The target, a helicase associated domain-containing protein from an uncultured Prevotella species, had this sequence: MDSIRDIGKNESKWLAHYNELLSYVEEHHQLPDKKKPDNRNLLNWWKYNRKCIKAGKLNADRLEKLRKINEMRYERITEF

The starting binder was an antibody Fv: VH: EVQLQQSGPELVQPGASVKISCKTSGYTFTSSPMHWVKQSHGKSLEWIGGILPAIGRTSYKQSFKDKATLTVDKSSSTAYMELNSLTSEDSAVYYCATQAARYWGQGTLVTVSA VL: DILLTQSPAILSVSPGERVSFSCRASQSVDFLLHWFQQRINGSPRLLIEYINYLASGIPSRFSGSGSGTDFTLTINSVESEDIADYYCQQSYSNPLTFGSGTKLEIK

Modelled complex:
């Protein structure tokens, strides 16, 4: 019971950050500026997920969502 | 269904130019970079460059900067590559690819002969 | 440019055998290493992205492993439809580069 609820809360938190970053990149076509303090949480979330890809721990659905964000960035023709 | 349909084979003389088209359908053209790749007979694949269709921003492998020009036509969802000053070394199959190389065109054979 | 060295140039195996393809990078490409299959007269086909993520529609007999500079593609039990050329490709640094390829033949 509690494991299932914890999984649901984890997914909801992940999707909330995803949607916030998606909205930002849909509007600006770049990651939030690292020099602005308000952007720190989104950038840390992005970096955390990149580490999960590197470790082979990110599921395929989440990988596809992050790839969607990355492909909307104007500066990223060749790199994730 | 995502499709990348390339223009047909080209037989051209040395010194000429050729413009290869890559017409896309089944996805949002401006959502993903378009890449171009060269494959000479019996050889590996060589990245030429890429273009962001939304803004026309390009990136090229250095050896292709004076050889290839990448453009797009957003209204027709079509990417183009022009190769200039052709020599026999440019004879190859050329591919377009998009969506992190999940989708490839069928290839366009370019043959440069005297 | 990052050089990707694939060895051997040709693998010749019997159906049902386990086969492994090697790719070595001249410098670290982090996790940004991908594998492609190209059958005769065909376009390249994405098999594996980011070292070990199987692309959609690719049979589970394909797998990838490695890190940094040393990467492996494995076919657990080779089938006749696997006759093809196999390429690794890095997207860590401009320009994108492909390995020299390994041809898989069936004895």
């Amino acid at each position: 019971m509690d494991s299932i609820r914890d999984i649901g809360k984890n997914e909801s938190k992940w999707l909330a950050h995803y949607n916030e970053l998606l909205s930002y990149v849909e509007e600006h076509h770049q990651l939030p500026d690292k020099k602005k303090p308000d952007n720190r949480n989104l950038l840390n979330w992005w970096k955390y997920n990149r580490k999960c890809i590197k470790a082979g721990k990110l599921n395929a659905d989440r990988l596809e969502k992050l790839r969607k964000i990355n492909e909307m960035r104007y500066e990223r023709i060749t790199e994730f | 269904e995502v499709q990348l349909q390339q223009s047909g084979p080209e037989l051209v003389q040395p010194g000429a130019s050729v413009k290869i088209s890559c017409k896309t359908s089944g996805y949002t053209f401006t959502s993903s970079p378009m890449h171009w790749v060269k494959q000479s007979h019996g050889k590996s694949l060589e990245w030429i460059g890429g273009i962001l269709p939304a803004i026309g921003r390009t990136s090229y492998k250095q050896s292709f900067k004076d050889k290839a020009t990448l453009t797009v036509d957003k209204s027709s969802s079509t990417a183009y590559m022009e190769l200039n000053s052709l020599t026999s070394e440019d004879s190859a199959v050329y591919y377009c690819a998009t969506q992190a190389a999940r989708y490839w065109g069928q290839g366009t054979l370019v043959t440069v002969s005297a | 440019d990052i050089l990707l060295t694939q060895s051997p140039a040709i693998l010749s195996v019997s159906p049902g055998e386990r086969v492994s393809f090697s790719c070595r990078a001249s410098q670290s490409v982090d996790f940004l290493l991908h594998w492609f299959q190209q059958r005769i007269n065909g376009s390249p086909r994405l098999l594996i992205e980011y070292i070990n993520y199987l692309a959609s529609g690719i049979p589970s007999r394909f797998s990838g492993s490695g890190s940094g500079t040393d990467f492996t593609l494995t076919i657990n039990s080779v089938e006749s439809e696997d006759i093809a050329d196999y390429y690794c490709q890095q997207s860590y640094s401009n320009p994108l580069t492909f390995g020299s390829g390994t041809k898989l033949e069936i004895k």

The site spanned target helices and loops. The heavy chain (HC) met Arg67, Glu71, Tyr74, Ile77 and Thr78. The light chain (LC) covered a largely hydrophobic patch around Ile53, Leu58, Leu63 and Phe80, and also reached Lys54 and Thr78. Binder residues carry HC or LC throughout, and unprefixed residues belong to the target. Numbering runs sequentially along each chain and follows no antibody scheme.

All structures and binding outcomes were computed, and none was measured. Each candidate was built on and compared with the template, meaning the best design up to that point.

The first candidate combined HC S31K and HC R57K. The short version: likely better binding. In CDR-H1, HC Ser31 had only grazed Glu71 and Met72, whereas the longer, positive lysine formed a salt bridge with Glu26. HC position 57 stayed marginal, its faint contacts narrowing to Tyr74. Elsewhere, LC Tyr53 gained contact with Ile53, while some packing against Ile77, Thr78 and Phe80 was lost. The salt bridge was the most plausible benefit, though neither swap was tested alone. Both were carried forward.

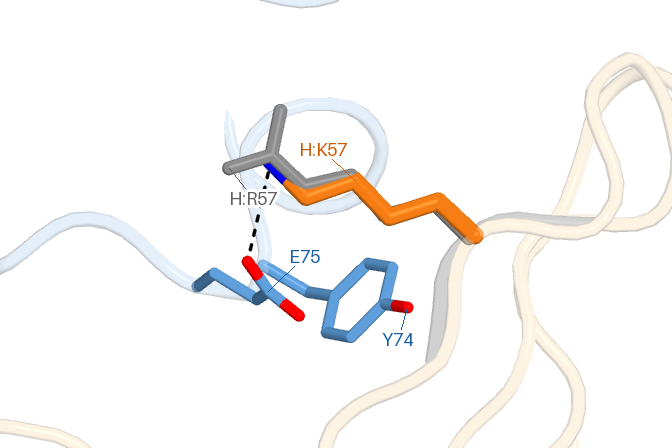
HC R57K near Tyr74 and Glu75, with the old binder laid onto the new pose, the old side chain gray, the new one orange and target residues blue. These views use one predicted model apiece and draw its polar contacts as dashes; the discussion ignores those that don't recur across predictions.

With HC P33H and HC R102H, the predicted association seemed to improve greatly. HC Pro33 had simply rested against Glu71. Histidine kept that contact and hydrogen-bonded to Glu71 through its backbone, which has the amide hydrogen that proline lacks. It also bonded to the Arg73 backbone and to Arg76, against which it packed. In CDR-H3, HC Arg102 had held a positive charge close to Arg67, and the mostly neutral histidine kept the contact without that repulsion. Either swap could have contributed, and both entered the template.

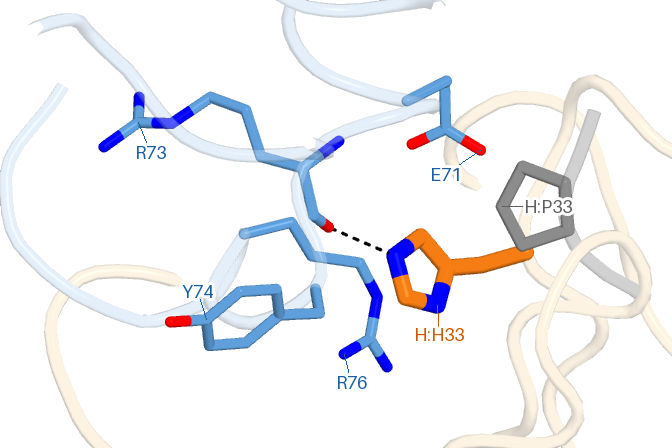
HC P33H beside Glu71, Arg73, Tyr74 and Arg76.

The next candidate carried HC S32L and LC F31L, and honestly, it looked like a large step backward in the predictions. HC Ser32 had only brushed Glu71, but LC Phe31 had lain against Arg50, Ile53, Lys54 and Phe80. The mutant could not be placed reliably, so its contacts were unknown. Leucine may have been a poor substitute for the broad aromatic face, or too bulky in place of the serine.

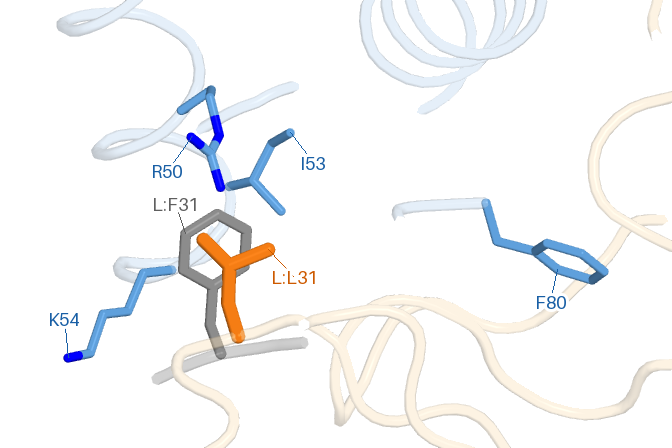
LC F31L among Arg50, Ile53, Lys54 and Phe80.

The short version for LC Y50G with LC Y53F: likely much worse binding. In CDR-L2, LC Tyr50 had covered Ile53, Leu63 and Phe80. LC Tyr53 had sat against Ile53, Gly56, Leu58 and Leu63 while hydrogen-bonding to the backbone of Lys57 and Leu58. No dependable arrangement emerged for this candidate. Glycine removed a whole ring and phenylalanine removed a hydroxyl, so lost packing and lost hydrogen bonding were both reasonable suspects.

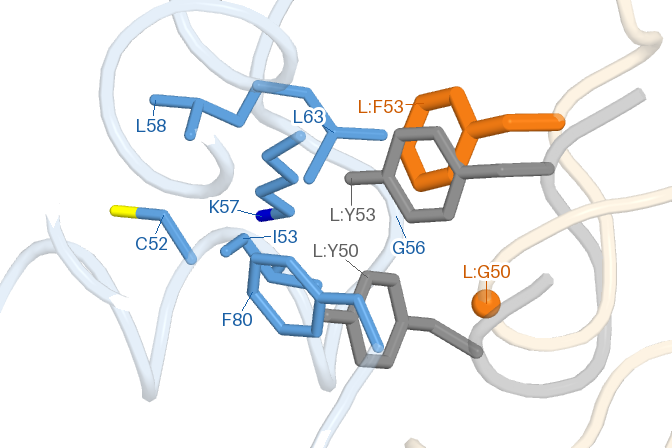
LC Y50G and LC Y53F with Ile53, Gly56, Lys57, Leu58, Leu63 and Phe80.

With LC Y50A and LC Y53R at the same positions, the modelled association seemed to deteriorate sharply. LC Ala50 made no consistent contact with the target. LC Arg53 still reached Gly56 and Leu63 and bonded to the Leu58 backbone, but it gave up the packing against Ile53 and Leu58 and the bond to Lys57. The pair probably left too much of the hydrophobic patch uncovered.

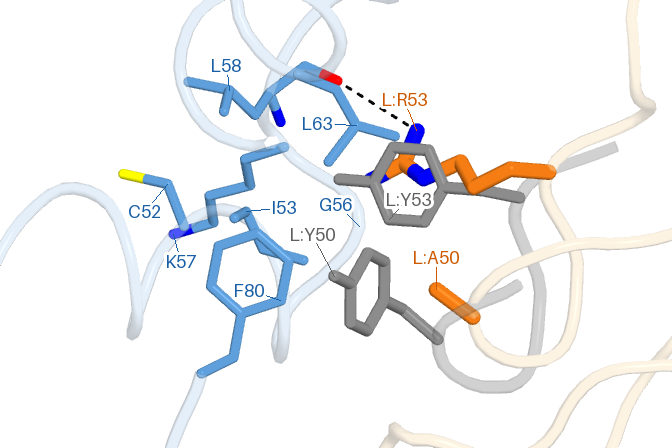
LC Y50A and LC Y53R with Ile53, Gly56, Lys57, Leu58, Leu63 and Phe80.

The HC A54L and LC F31Q mutant honestly looked like a major setback for predicted binding. HC Ala54 had made only glancing contact with His29, while the LC Phe31 ring had bridged Arg50, Ile53, Lys54 and Phe80. The modelling gave no trustworthy placement for the mutant. Polar glutamine would be expected to suit that surface less well than a ring, although crowding by the new leucine could not be excluded.

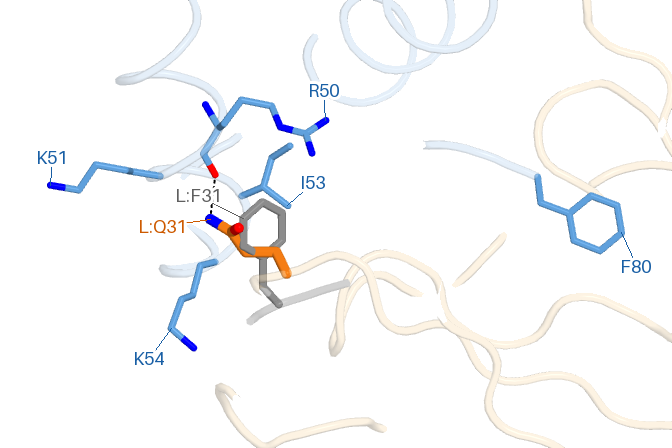
LC F31Q beside Arg50, Lys51, Ile53, Lys54 and Phe80.

For HC S59G with LC Y50R, the short version was a prediction of much weaker binding. HC position 59 skimmed Ile77 before and after. LC Arg50 retained the tyrosine's packing partners and added a hydrogen bond to the Phe80 backbone, but it brought a positive charge near Arg67. HC His33 also lost its packing against Arg76. Repulsion may have outweighed the gains, which included contacts from LC Leu32 to Glu79 and from LC Leu96 to Thr78.

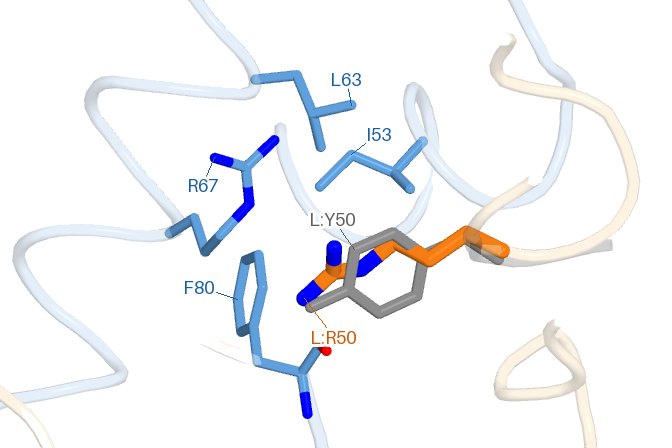
LC Y50R among Ile53, Leu63, Arg67 and Phe80.

With HC K57R and HC H102R, which restored the starting arginines, the computed association seemed to weaken. Either side chain at HC position 57 lay against Tyr74, but HC Arg102 again set like charges together at Arg67. Packing also lapsed between HC His33 and Arg76, and between LC Tyr53 and Leu58. The renewed repulsion was the likelier cause, though the paired swaps left that an inference.

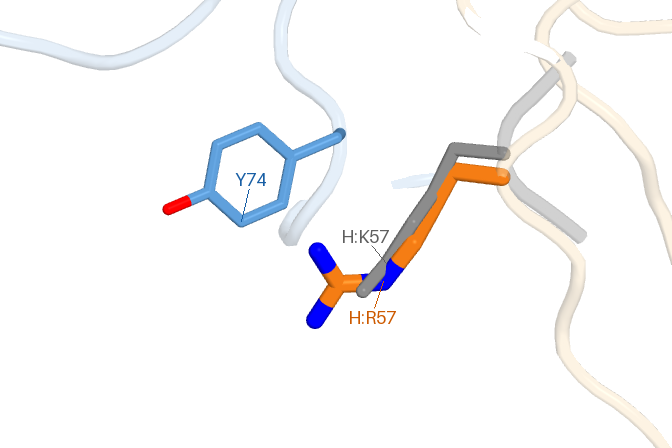
HC K57R next to Tyr74.

The candidate with LC Y53A and LC S93Y looked, frankly, like a step backward in modelled binding. Alanine reduced the extensive packing and backbone hydrogen bonds of LC Tyr53 to a faint touch on Leu63. LC Ser93 had been at the fringe of Ile77, and the tyrosine replacing it found no stable partner. LC Leu32 picked up Glu79, while HC His33 stopped packing against Arg76. Losing LC Tyr53 offered the simplest explanation.

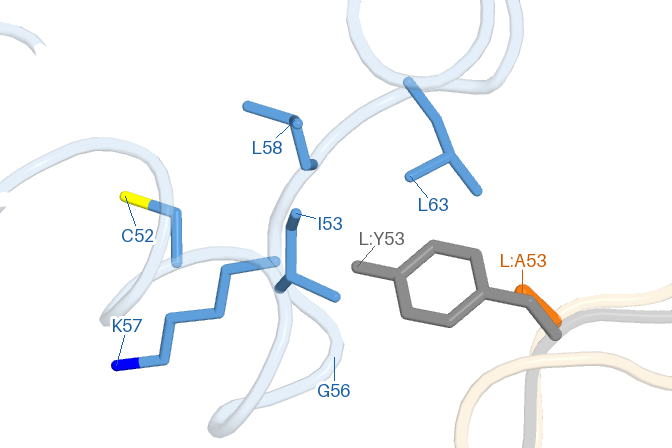
LC Y53A facing Ile53, Gly56, Lys57, Leu58 and Leu63.

The short version for HC L52W with LC Y53W: likely far worse binding. HC Leu52 had contacted His29, Met72 and Tyr74, whereas tryptophan kept only Tyr74. LC Trp53 covered the old patch plus Asn59, but traded the bonds to the Lys57 and Leu58 backbone for bonding to that of Ile53. HC Ile55 lost His29, and HC Ala100 lost its backbone bond to Glu71. The larger rings may have shifted the fit in a way that new contacts at Ile77 and Thr78 could not offset.

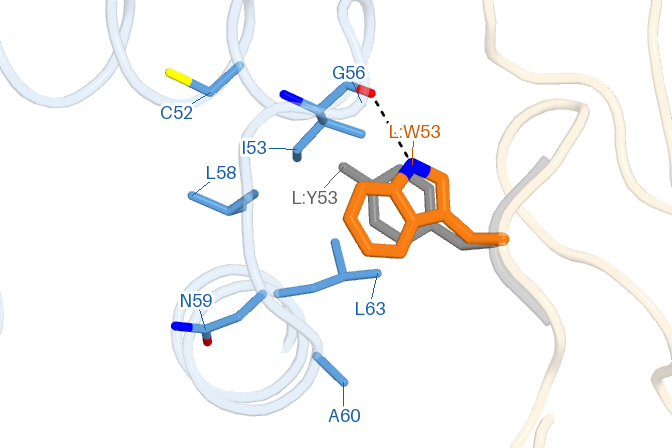
LC Y53W with Ile53, Gly56, Leu58, Asn59 and Leu63.

With HC S32G and LC S93T, the predicted association seemed to hold. Both positions remained peripheral: HC Gly32 grazed Met72 as well as Glu71, and LC Thr93 grazed Thr78 as well as Ile77. Such small changes at the rim apparently neither added nor cost much, and the template stayed as it was.

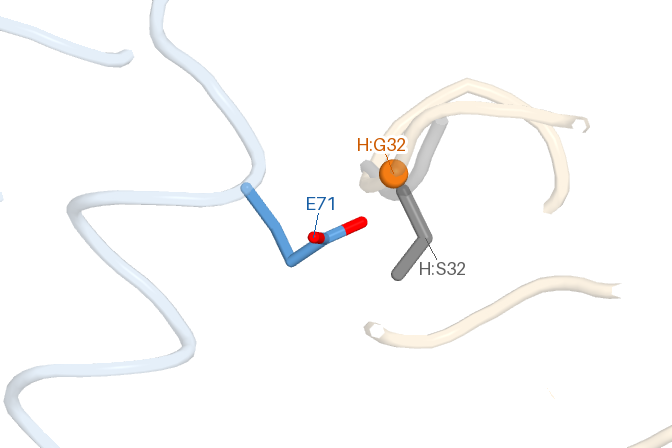
HC S32G near Glu71.

The HC A100L and LC Y50D mutant honestly looked like a steep decline in computed binding. HC Ala100 had nestled against Arg67 with its backbone bonded to Glu71, and LC Tyr50 had covered Ile53, Leu63 and Phe80. The mutant's placement was too uncertain to interpret. A short, charged aspartate probably suited that hydrophobic surface poorly, and leucine may have crowded CDR-H3.

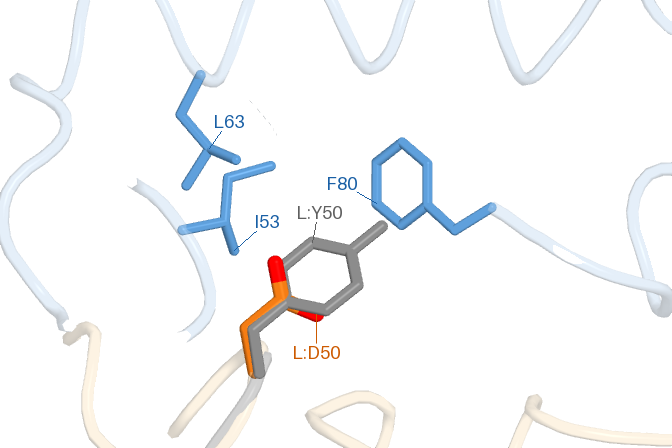
LC Y50D near Ile53, Leu63 and Phe80, with the variant laid onto the earlier design's pose.

In short, HC H102R with LC L96R likely meant worse binding. HC Arg102 still contacted Arg67, again at the price of neighbouring positive charges. LC Leu96 had packed against Ile77, which arginine scarcely reached, and HC His33 lost its packing against Arg76. This agreed with the earlier return to HC Arg102, though the lost hydrophobic contact could also have mattered.

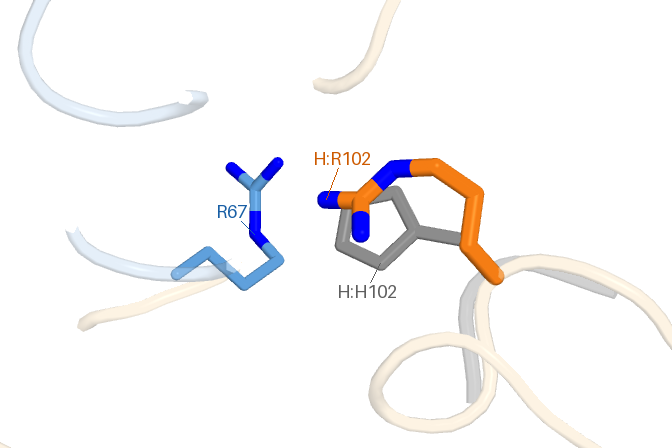
HC H102R beside Arg67.

With HC H33R and LC N94Y, the modelled association seemed to stay about level. Like the histidine, HC Arg33 hydrogen-bonded through its backbone to Glu71 and also bonded to the Arg73 backbone. It gave up Arg76 but formed a salt bridge with Glu79. The swap at LC position 94 moved its contact from Ile77 to Glu75. Gains and losses may have balanced, and neither swap was carried forward.

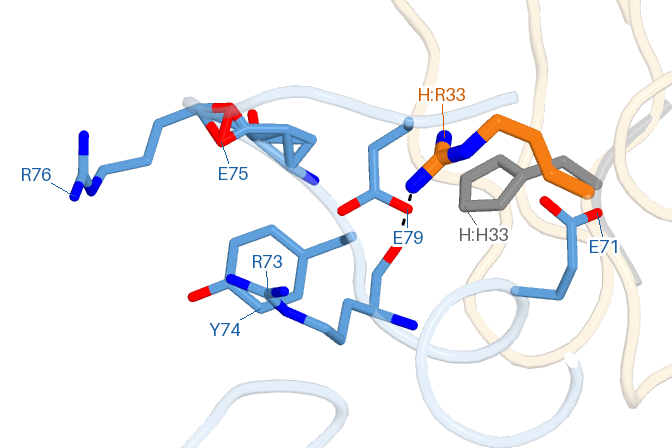
HC H33R among Glu71, Arg73, Glu75, Arg76 and Glu79.

The candidate carrying HC A100H and LC N94M honestly looked like a step down in predicted binding. HC His100 preserved the alanine's contacts with Arg67 and Glu71, and LC Met94 added Thr78 to the Ile77 contact, so the swapped residues' own contacts did not explain the result. HC His33, however, lost its backbone bond to Glu71 and its packing against Arg76, which suggested an indirect cost of the added bulk.

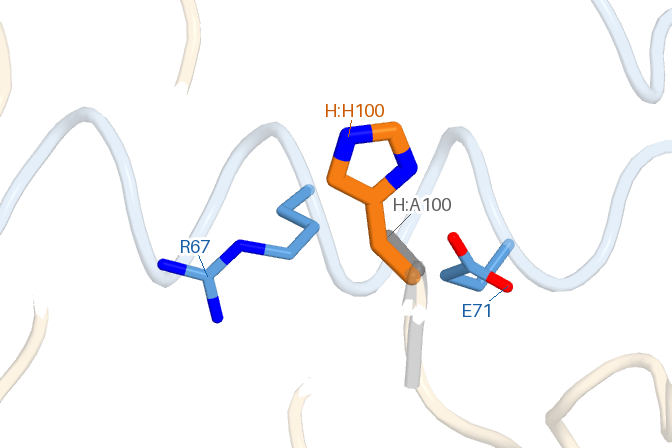
HC A100H next to Arg67 and Glu71.

The best design overall was the second candidate, carrying HC S31K, HC P33H, HC R57K and HC R102H with an unchanged LC. It was predicted to bind far better than the starting design, with moderate confidence in the modelled interface.

Its sequence was: VH: EVQLQQSGPELVQPGASVKISCKTSGYTFTKSHMHWVKQSHGKSLEWIGGILPAIGKTSYKQSFKDKATLTVDKSSSTAYMELNSLTSEDSAVYYCATQAAHYWGQGTLVTVSA VL: DILLTQSPAILSVSPGERVSFSCRASQSVDFLLHWFQQRINGSPRLLIEYINYLASGIPSRFSGSGSGTDFTLTINSVESEDIADYYCQQSYSNPLTFGSGTKLEIK

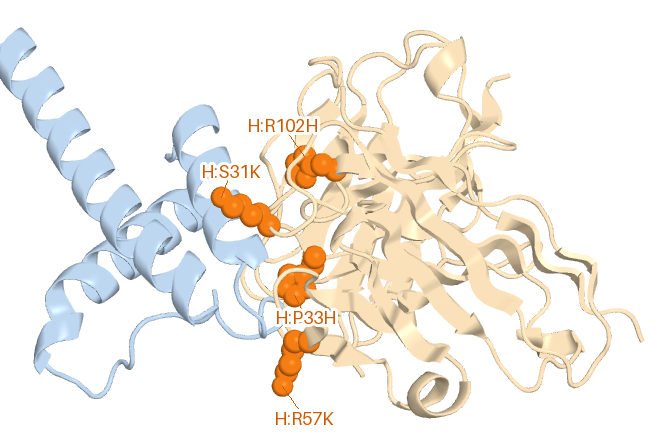
The whole final complex, with the target pale blue, the binder pale orange and the side chains that differ from the start as orange spheres.

Taken together, the predictions favored aromatic coverage of the target's hydrophobic patch. LC Phe31 and LC Tyr50 shared Ile53 and Phe80, while LC Tyr53 combined packing around Leu63 with hydrogen bonds to the Lys57 and Leu58 backbone. Every candidate that replaced one of these rings fared worse, although each carried a second swap. On the HC side, the favored arrangement had a residue at position 33 able to hydrogen-bond with Glu71 and the Arg73 backbone, either histidine or, in one pairing, arginine. It also kept a small HC Ala100 and a medium-sized, hydrophobic HC Leu52.

The predictions also favored matched charges, with HC Lys31 facing Glu26, LC Asp30 facing Lys54, and LC Glu49 and a mostly neutral HC His102 beside Arg67. They argued against positive side chains near Arg67, against stripping the LC rings or trading LC Leu96 for a charge, and against extra bulk at HC positions 52 and 100 or LC position 53.